# Nanobody mutations against a Methylobacter LprI family protein

The target was a lysozyme inhibitor LprI family protein from an unclassified Methylobacter, possibly one domain of the full protein. Its site combined helical residues, a patch of strands and the neighboring loops. The binder was a 118-residue nanobody.

Target sequence: MLNHKYILTIFLLLTANFVQAEVSAPSFNCKKATTAVEKTICANDTLARLDRKLGEIWKGFIDASNNDTFISRLRQDQARWIKLRDKCKNDIDCISSAYQQRLAVLGADKKLSVFAGQYEKKDIGIMTVYPTGNKNYLISIQTADPEQGAWTCEITGTATENGNQLLVTVGSDHFTARSIDADTITIDPNTEAFKVAENNCGLNGGFFYTYRKIDWQVSR

Starting nanobody: EVQLQESGGGLVQAGGSLRLSCAASGSISSDDAMGWYRQAPGKQREVVAVIFSNGYAIYVDSVKGRFTISRDNAKNTVYLQMNSLKPEDTAVYYCNVIDKKSGGLGEWGKGTLVTVSS

Co-folded model of the target and the binder:
């Protein structure tokens, strides 16, 4: 004979709170997911975390400059990568490999590129190096006067890798950026670099600093 | 010529917050950077923060984490959100435009006084 106390106890246990693990949200709205890849990402916590990490790195690059050519080239490159990723359909390992390789190319893996990433000279400025393939890059540099706040530099250019150096082209001028190590790029002053500064900086402005790679996930 | 109008200063207790505004009018380019500066009594004017047209901002160490510079390009207006204010922040605050092409700062406005009491 089932006791009324036991029925109430069983019912209360059935209403116990569930502690459900939250699936990380990707960088896109899963309610609008339409492709097989998007639906697979939305259903897999590991893929959603990889997508969110890539989205944060991508936002860092796309926000680095207001130059229309820079932005257009970045968007075009990302669209090409998305098309390649979408060939994975619902294959979790294919999608994961595509994301991990993309993250490495964009600067998370020093073995693939020493140059790609965002770099900072503390309290002075930022340098952004975006890989366009075949040892080519887009570069953006923004610096400001740390003493008086009286000048800025804004450099946008293309670059070609040669060993531990980037030959950076800015309009009809050029300068060299040199990798010191996997996290550090320096721009030494010389006649060519001064000419770039004369054409792209305020009076007495410069960008000749040692820049250190920053963590994409530190923006708070 | 560029005219600058700072506002939002006042008397506030330590730990408080203020938001400064600066409207720029006249011959201004939306591509120019803008900055906030301050001059404490008996001191030289110093830079506080600079913001580029794309929203990238640079701060001096003494205000980093407490102050936020922002801009509204449609209104040609720059803002300084000041949190966790300290008596050492007491100064006349100025904005300015940093001319990207010709170099240098524009003419100074009258500024806005911020007084932080202990």
């Amino acid at each position: 004979m089932l006791n009324h106390k036991y029925i109430l106890t069983i019912f209360l246990l059935l209403t116990a709170n569930f502690v459900q693990a939250e699936v990380s949200a990707p960088s896109f709205n899963c309610k609008k997911a339409t492709t097989a890849v998007e639906k697979t990402i939305c259903a897999n916590d590991t893929l959603a975390r990889l997508d969110r990490k890539l989205g944060e790195i991508w936002k860092g690059f796309i926000d680095a400059s207001n130059n229309d050519t820079f932005i257009s080239r970045l968007r075009q490159d990302q669209a090409r990568w998305i098309k390649l990723r979408d060939k994975c359909k619902n294959d979790i390992d294919c999608i994961s490999s595509a994301y991990q390789q993309r993250l490495a190319v964009l600067g998370a893996d020093k073995k693939l590129s020493v140059f790609a990433g965002q770099y900072e000279k503390k309290d002075i400025g930022i340098m952004t190096v975006y890989p366009t393939g075949n040892k080519n890059y887009l570069i953006s540099i923004q610096t400001a006067d740390p003493e008086q706040g009286a000048w800025t530099c804004e450099i946008t250019g293309t670059a070609t890798e040669n060993g531990n150096q980037l030959l950076v082209t800015v309009g009809s001028d050029h300068f060299t950026a040199r990798s010191i190590d996997a996290d550090t790029i320096t721009i030494d002053p010389n006649t060519e670099a001064f000419k770039v500064a004369e054409n792209n900086c305020g009076l007495n402005g410069g960008f000749f600093y040692t820049y250190r790679k920053i963590d994409w996930q530190v923006s708070r | 010529e560029v005219q600058l109008q700072e506002s939002g200063g006042g008397l506030v207790q330590a730990g408080g917050s203020l938001r400064l505004s600066c409207a720029a009018s006249g011959s201004i380019s939306s591509d120019d950077a803008m900055g906030w500066y301050r001059q404490a009594p008996g001191k030289q004017r110093e830079v506080v923060a600079v913001i580029f047209s794309n929203g990238y901002a640079i701060y001096v160490d003494s205000v980093k984490g407490r102050f936020t510079i922002s801009r509204d390009n449609a209104k040609n207006t720059v803002y300084l959100q000041m949190n966790s204010l300290k008596p050492e922040d007491t100064a006349v605050y100025y904005c300015n435009v940093i001319d990207k092409k010709s170099g240098g700062l524009g003419e100074w406005g009258k500024g806005t006084l911020v007084t932080v009491s202990s």

All structures and outcomes here were computed, and none was checked by experiment. Numbering runs sequentially along each chain rather than by an antibody scheme. Mutations were always in the binder, and each candidate was built on and compared with the best design so far, called the reference.

## N54A + I98W

Binder N54, in CDR2, hydrogen-bonded to target Q142 and the backbone of D63 and A64. I98, in CDR3, lay against target W151 and T152. Predicted binding was much weaker. No reliable pose emerged, so the cost could not be assigned to either the lost hydrogen bonds or the added bulk.

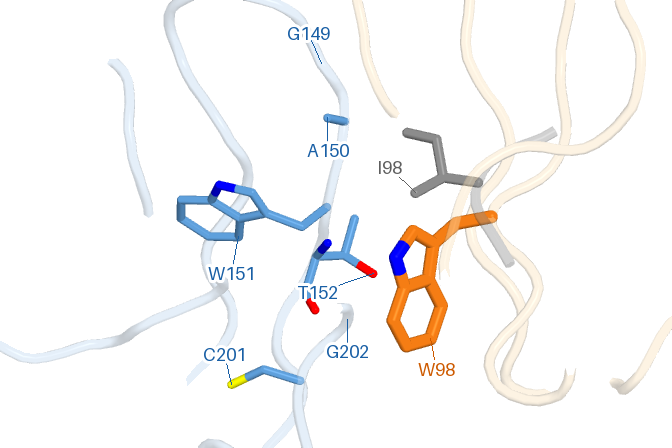
I98W near target G149, W151 and T152, with the old side chain gray, the new one orange and target residues blue. Here and below, any dashes link polar atoms that lie close in one sampled model; a bond that most other predictions lack is treated as absent in the text.

## I98W + K100G

The same tryptophan substitution was paired with a change at CDR3 K100, which formed a salt bridge with target E154. This candidate came out far behind in the prediction. Its placement was uncertain, but glycine could not supply the salt bridge and may have loosened the loop.

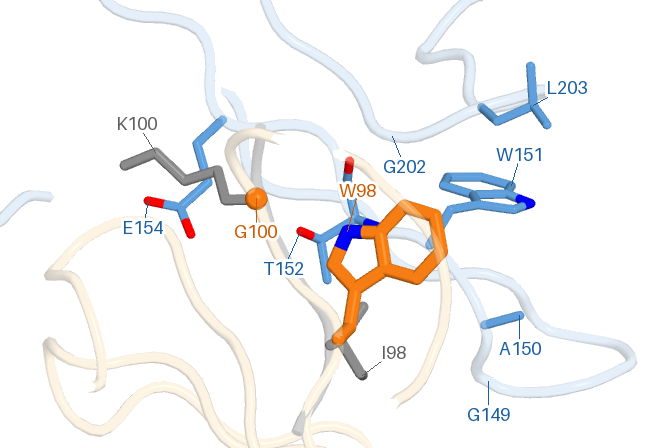
I98W + K100G laid onto the earlier pose, near target W151, T152 and E154.

## N54A + Y56L

Here the hydrogen-bonding N54 was changed along with CDR2 Y56, which rested on target G125 and I126. The candidate was predicted to bind better and became the reference. A54 now met target S65 and N66, and L56 met I126 and Q142. Binder I58 shifted toward target G125 and T143, while binder K64 lost its salt bridge to target D123. Smaller, nonpolar side chains may have let CDR2 settle more closely, though their separate contributions were unknown.

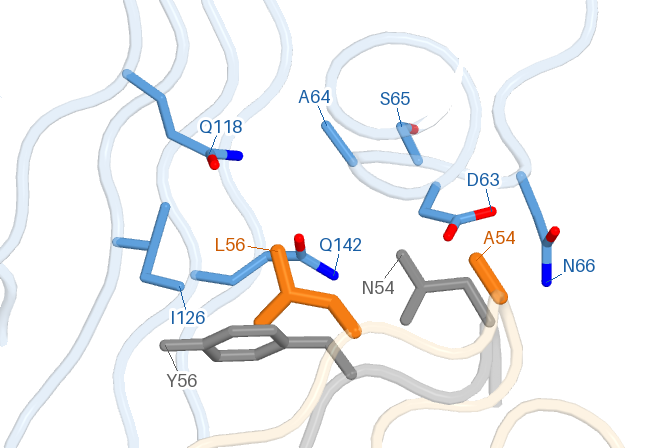
N54A + Y56L beside target S65, N66, I126 and Q142.

## V50F + S53L

In CDR2, V50 touched target A144 and S53 hydrogen-bonded to target N66. The result was expected to be a much weaker binder, and it found no dependable pose. Phenylalanine may have crowded the valine's space, and leucine had no hydroxyl to offer the asparagine.

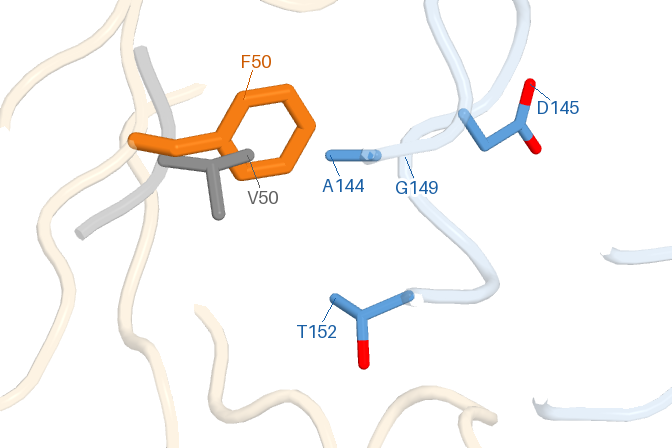
V50F near target A144, D145, G149 and T152.

## L56F + I58A

Binder L56 contacted target I126 and Q142, while I58, also in CDR2, covered I124, G125 and T143. The pair left predicted binding far weaker, with the complex poorly defined. Alanine probably left the nonpolar patch undercovered, and a ring at 56 may have fitted badly.

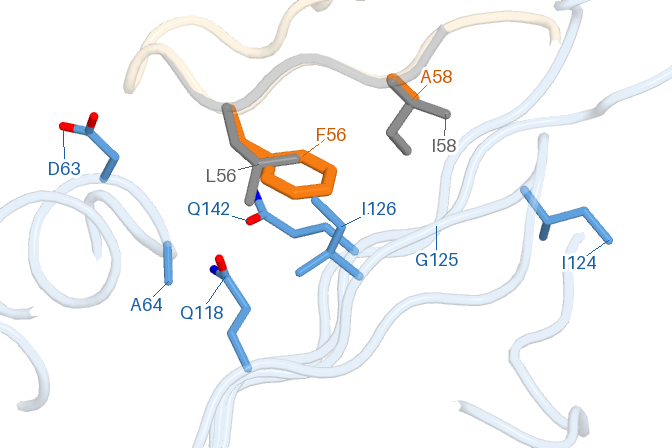
L56F + I58A laid onto the earlier pose, near target I124, G125, I126 and Q142.

## L56W + L105F

This candidate enlarged L56, on target I126 and Q142, and CDR3 L105, on target A150. It was predicted to bind much worse. W56 added target G125 and F105 added G149, but binder I58 lost G125, and binder K64 switched its salt bridge from target E120 to D123. The rings may have displaced a better arrangement despite touching more surface.

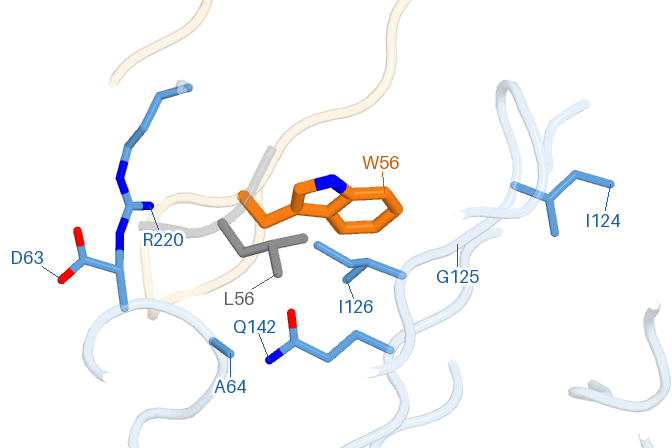
L56W beside target G125, I126 and Q142.

## A57T + I98L

CDR2 A57 only grazed target I126, whereas I98 sat against target A150, W151 and T152. Conservative as they were, these mutations put the candidate far behind in the prediction. No trustworthy pose was obtained, and the old contacts did not explain the loss.

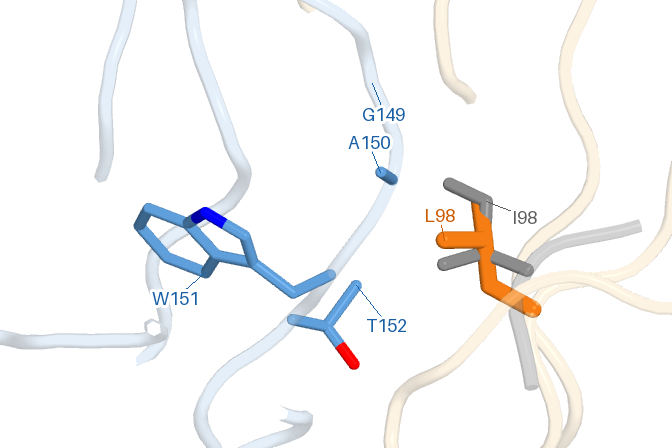
I98L near target A150, W151 and T152.

## D31I + D32N

In CDR1, D31 lay at the fringe of target E154, and D32 had no lasting contact. Removing their charges gave a much weaker predicted binder with no settled pose. The contacts offered no explanation, though the aspartates may have helped shape the loop.

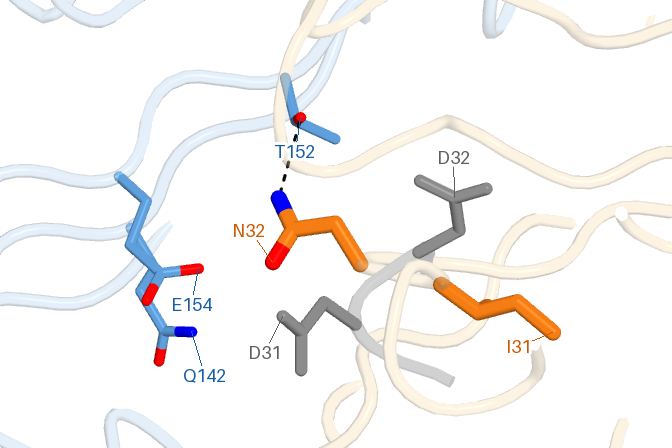
D31I + D32N near target Q142, T152 and E154.

## A54N + L56F

Binder A54 lay against target S65 and N66, and L56 against I126 and Q142. With asparagine and a ring back at these positions, predicted binding was weaker. N54 regained hydrogen bonds to target Q142 and the D63 backbone, F56 covered G125 and I126, and binder I58 returned to its starting contacts. The restored hydrogen bonds apparently did not make up for the change in packing.

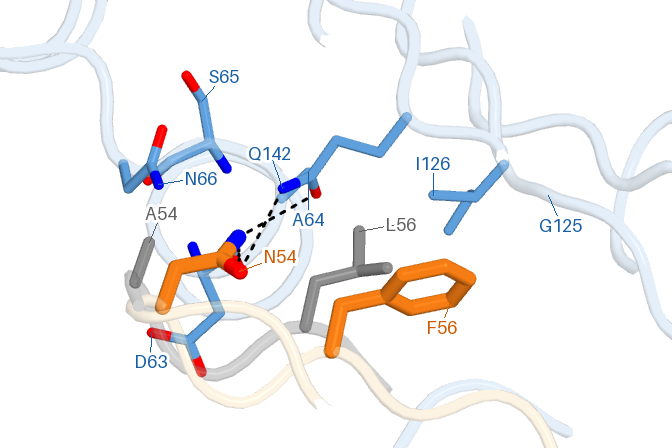
A54N + L56F beside target D63, G125, I126 and Q142.

## I58L + S102Y

I58 covered target I124, G125 and T143, and CDR3 S102 made a main-chain hydrogen bond with target L203. The candidate came out ahead in the prediction, and both mutations were carried forward. L58 lay across target I124, G125, I126 and Q142, and binder Y59 gained a main-chain hydrogen bond with target I124. Y102 simply kept the existing bond. Leucine's different branching may have suited the strand surface, but neither mutation was tried alone.

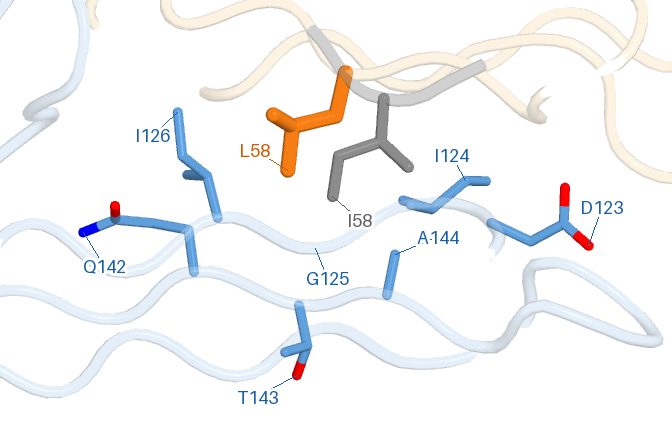
I58L against target I124, G125, I126 and Q142.

## Y59R + G103N

CDR2 Y59 held that backbone bond to target I124, while CDR3 G103 brushed target A150, G202 and L203. This candidate was expected to bind far worse. R59 only skimmed target D123, N103 made no stable contact, and binder V47 and L58 both lost target I124. The loss of the pairing and packing around I124 was a plausible cause.

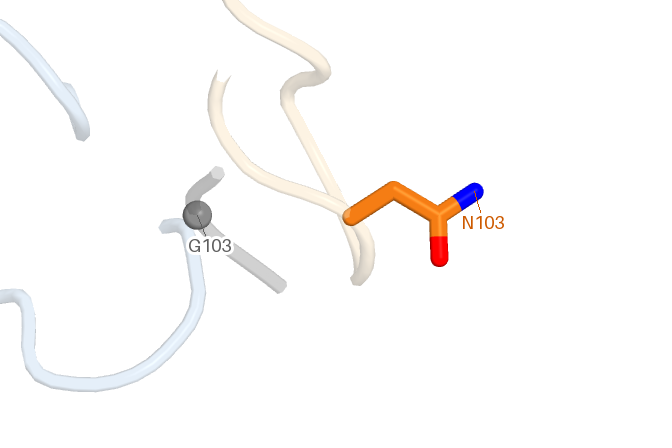
G103N with the old binder laid onto the new pose, where no target residue was close enough to draw.

## F52S + S53L

CDR2 F52 lay among target N66, Q142, T152 and E154, and S53 hydrogen-bonded to target N66. Predicted binding became much weaker, and no convincing pose formed. Serine probably left a gap where the ring had been, while leucine again removed a polar partner.

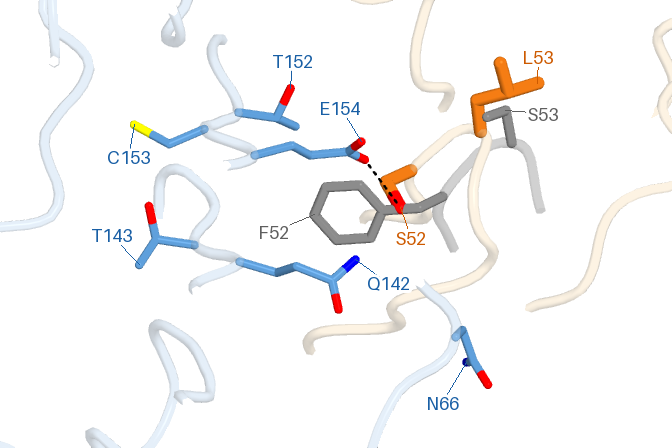
F52S + S53L near target N66, Q142, T152 and E154.

## I98W + G106S

I98 contacted target A150, W151 and T152, while CDR3 G106 had no consistent partner. The candidate was expected to be a stronger binder and replaced the reference. W98 and S106 each hydrogen-bonded to the backbone of target G149, and W98 also lay against G149, W151 and T152.

The pose shifted: binder D31 gained a hydrogen bond to target N66, framework Y37 moved its bond from target G149 to the D145 backbone, and framework V47 paired with the target P146 backbone. Since I98W had fared badly in earlier predictions, its value probably depended on S106, the remodeled CDR2 or the absence of its earlier partner mutations.

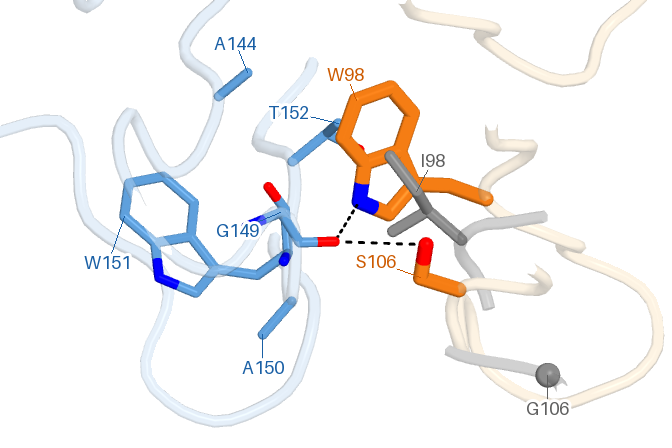
I98W + G106S beside target G149, W151 and T152.

## F52N + S106G

Binder F52 now spanned target Q142, T143, A144, T152 and E154, and S106 bonded to the target G149 backbone. The prediction placed this candidate far behind, without a credible pose. Both a broad packing surface and a hydroxyl were gone, so the importance of S106 alone remained unresolved.

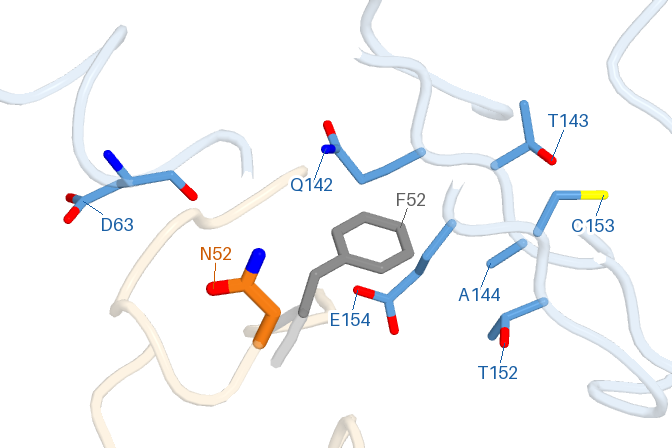
F52N laid onto the earlier pose, near target Q142, A144, T152 and E154.

## F52W + Y59D

F52, on the same strand patch, was enlarged, and Y59, now just within reach of target D123, was made acidic. Binding was predicted to be much weaker. W52 reached target N66 but left T152 and E154, and D59 only grazed target R220. Binder D31 and S53 lost hydrogen bonds to target N66 and E154, respectively, and binder D61 approached the like-charged target E120 and D123. A poorly fitting ring and charge repulsion may both have contributed.

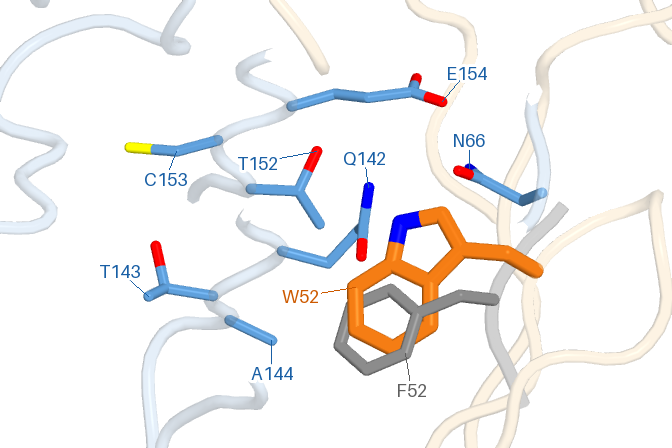
F52W beside target N66, Q142, T143 and A144.

## F52S + L56S

F52 covered the strands around target T143, while L56 touched target D63 and I126 and shared a backbone hydrogen bond with D63. The double serine candidate was predicted to bind far worse and could not be placed reliably. Small polar side chains probably could not replace the buried nonpolar surface.

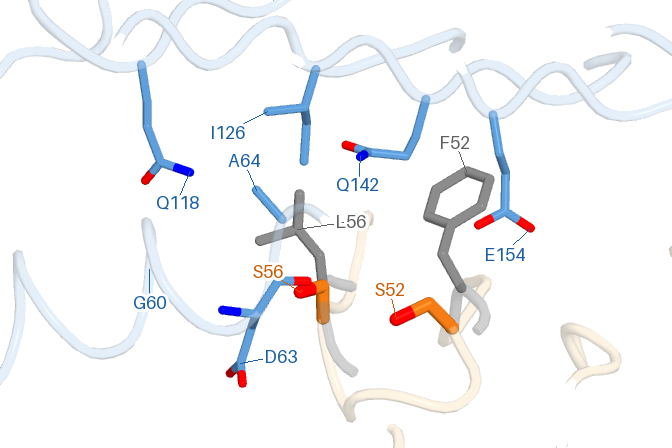
F52S + L56S laid onto the earlier pose, near target D63, I126, Q142 and E154.

## L56F + Y59W

L56 sat against target D63 and I126, and Y59 was at the edge of target D123. A much weaker binder was predicted. F56 kept the packing and added target Q142 but lacked the backbone bond to D63, while W59 remained peripheral. That missing bond may have mattered, though the contacts did not fully explain so large a drop.

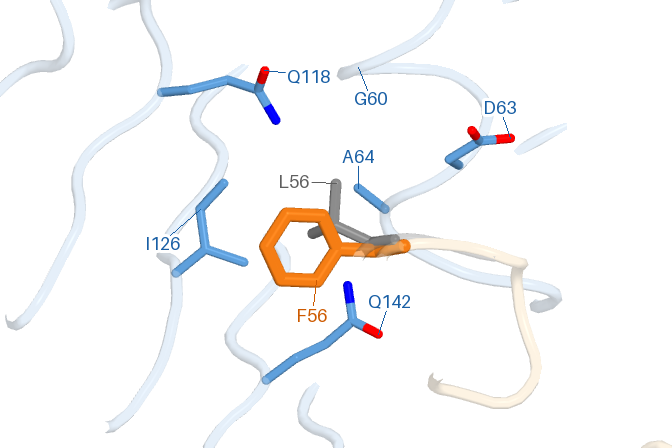
L56F beside target D63, I126 and Q142.

## The best design

The best design was the I98W + G106S candidate, which also carried N54A, Y56L, I58L and S102Y. It was predicted to bind far better than the starting nanobody, with a confidently modelled interface.

Final nanobody: EVQLQESGGGLVQAGGSLRLSCAASGSISSDDAMGWYRQAPGKQREVVAVIFSAGLALYVDSVKGRFTISRDNAKNTVYLQMNSLKPEDTAVYYCNVWDKKYGGLSEWGKGTLVTVSS

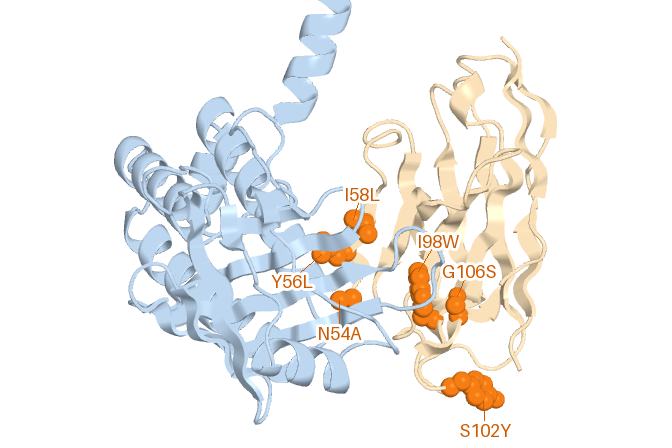
The final complex, with the target pale blue, the binder pale orange and side chains that differ from the start as orange spheres.

## What the predictions favored

Mutations always came in pairs, so these preferences were inferences. CDR2 carried much of the interface. The predictions favored phenylalanine at binder 52, across target Q142 to A144, T152 and E154, flanked by a compact V50 and a hydrogen-bonding S53. They also favored alanine at 54, against target D63, S65 and N66, with leucines at 56 and 58 covering target D123 to I126.

The target loop from D145 to W151 offered backbone hydrogen bonds, taken up by binder W98 and S106 together with framework Y37 and V47. At the edges, binder D31 bonded to target N66, and binder K64 paired with target E120. Y102 had no clear contact in the final model.

Candidates fell behind in the predictions when they replaced F52 or Y59, put leucine at 53, returned a ring to 56, or shrank 56 or 58 to a small side chain. Overall, the predictions favored closely fitted nonpolar side chains on the strands and hydrogen-bond donors at the loop backbone over bulk alone.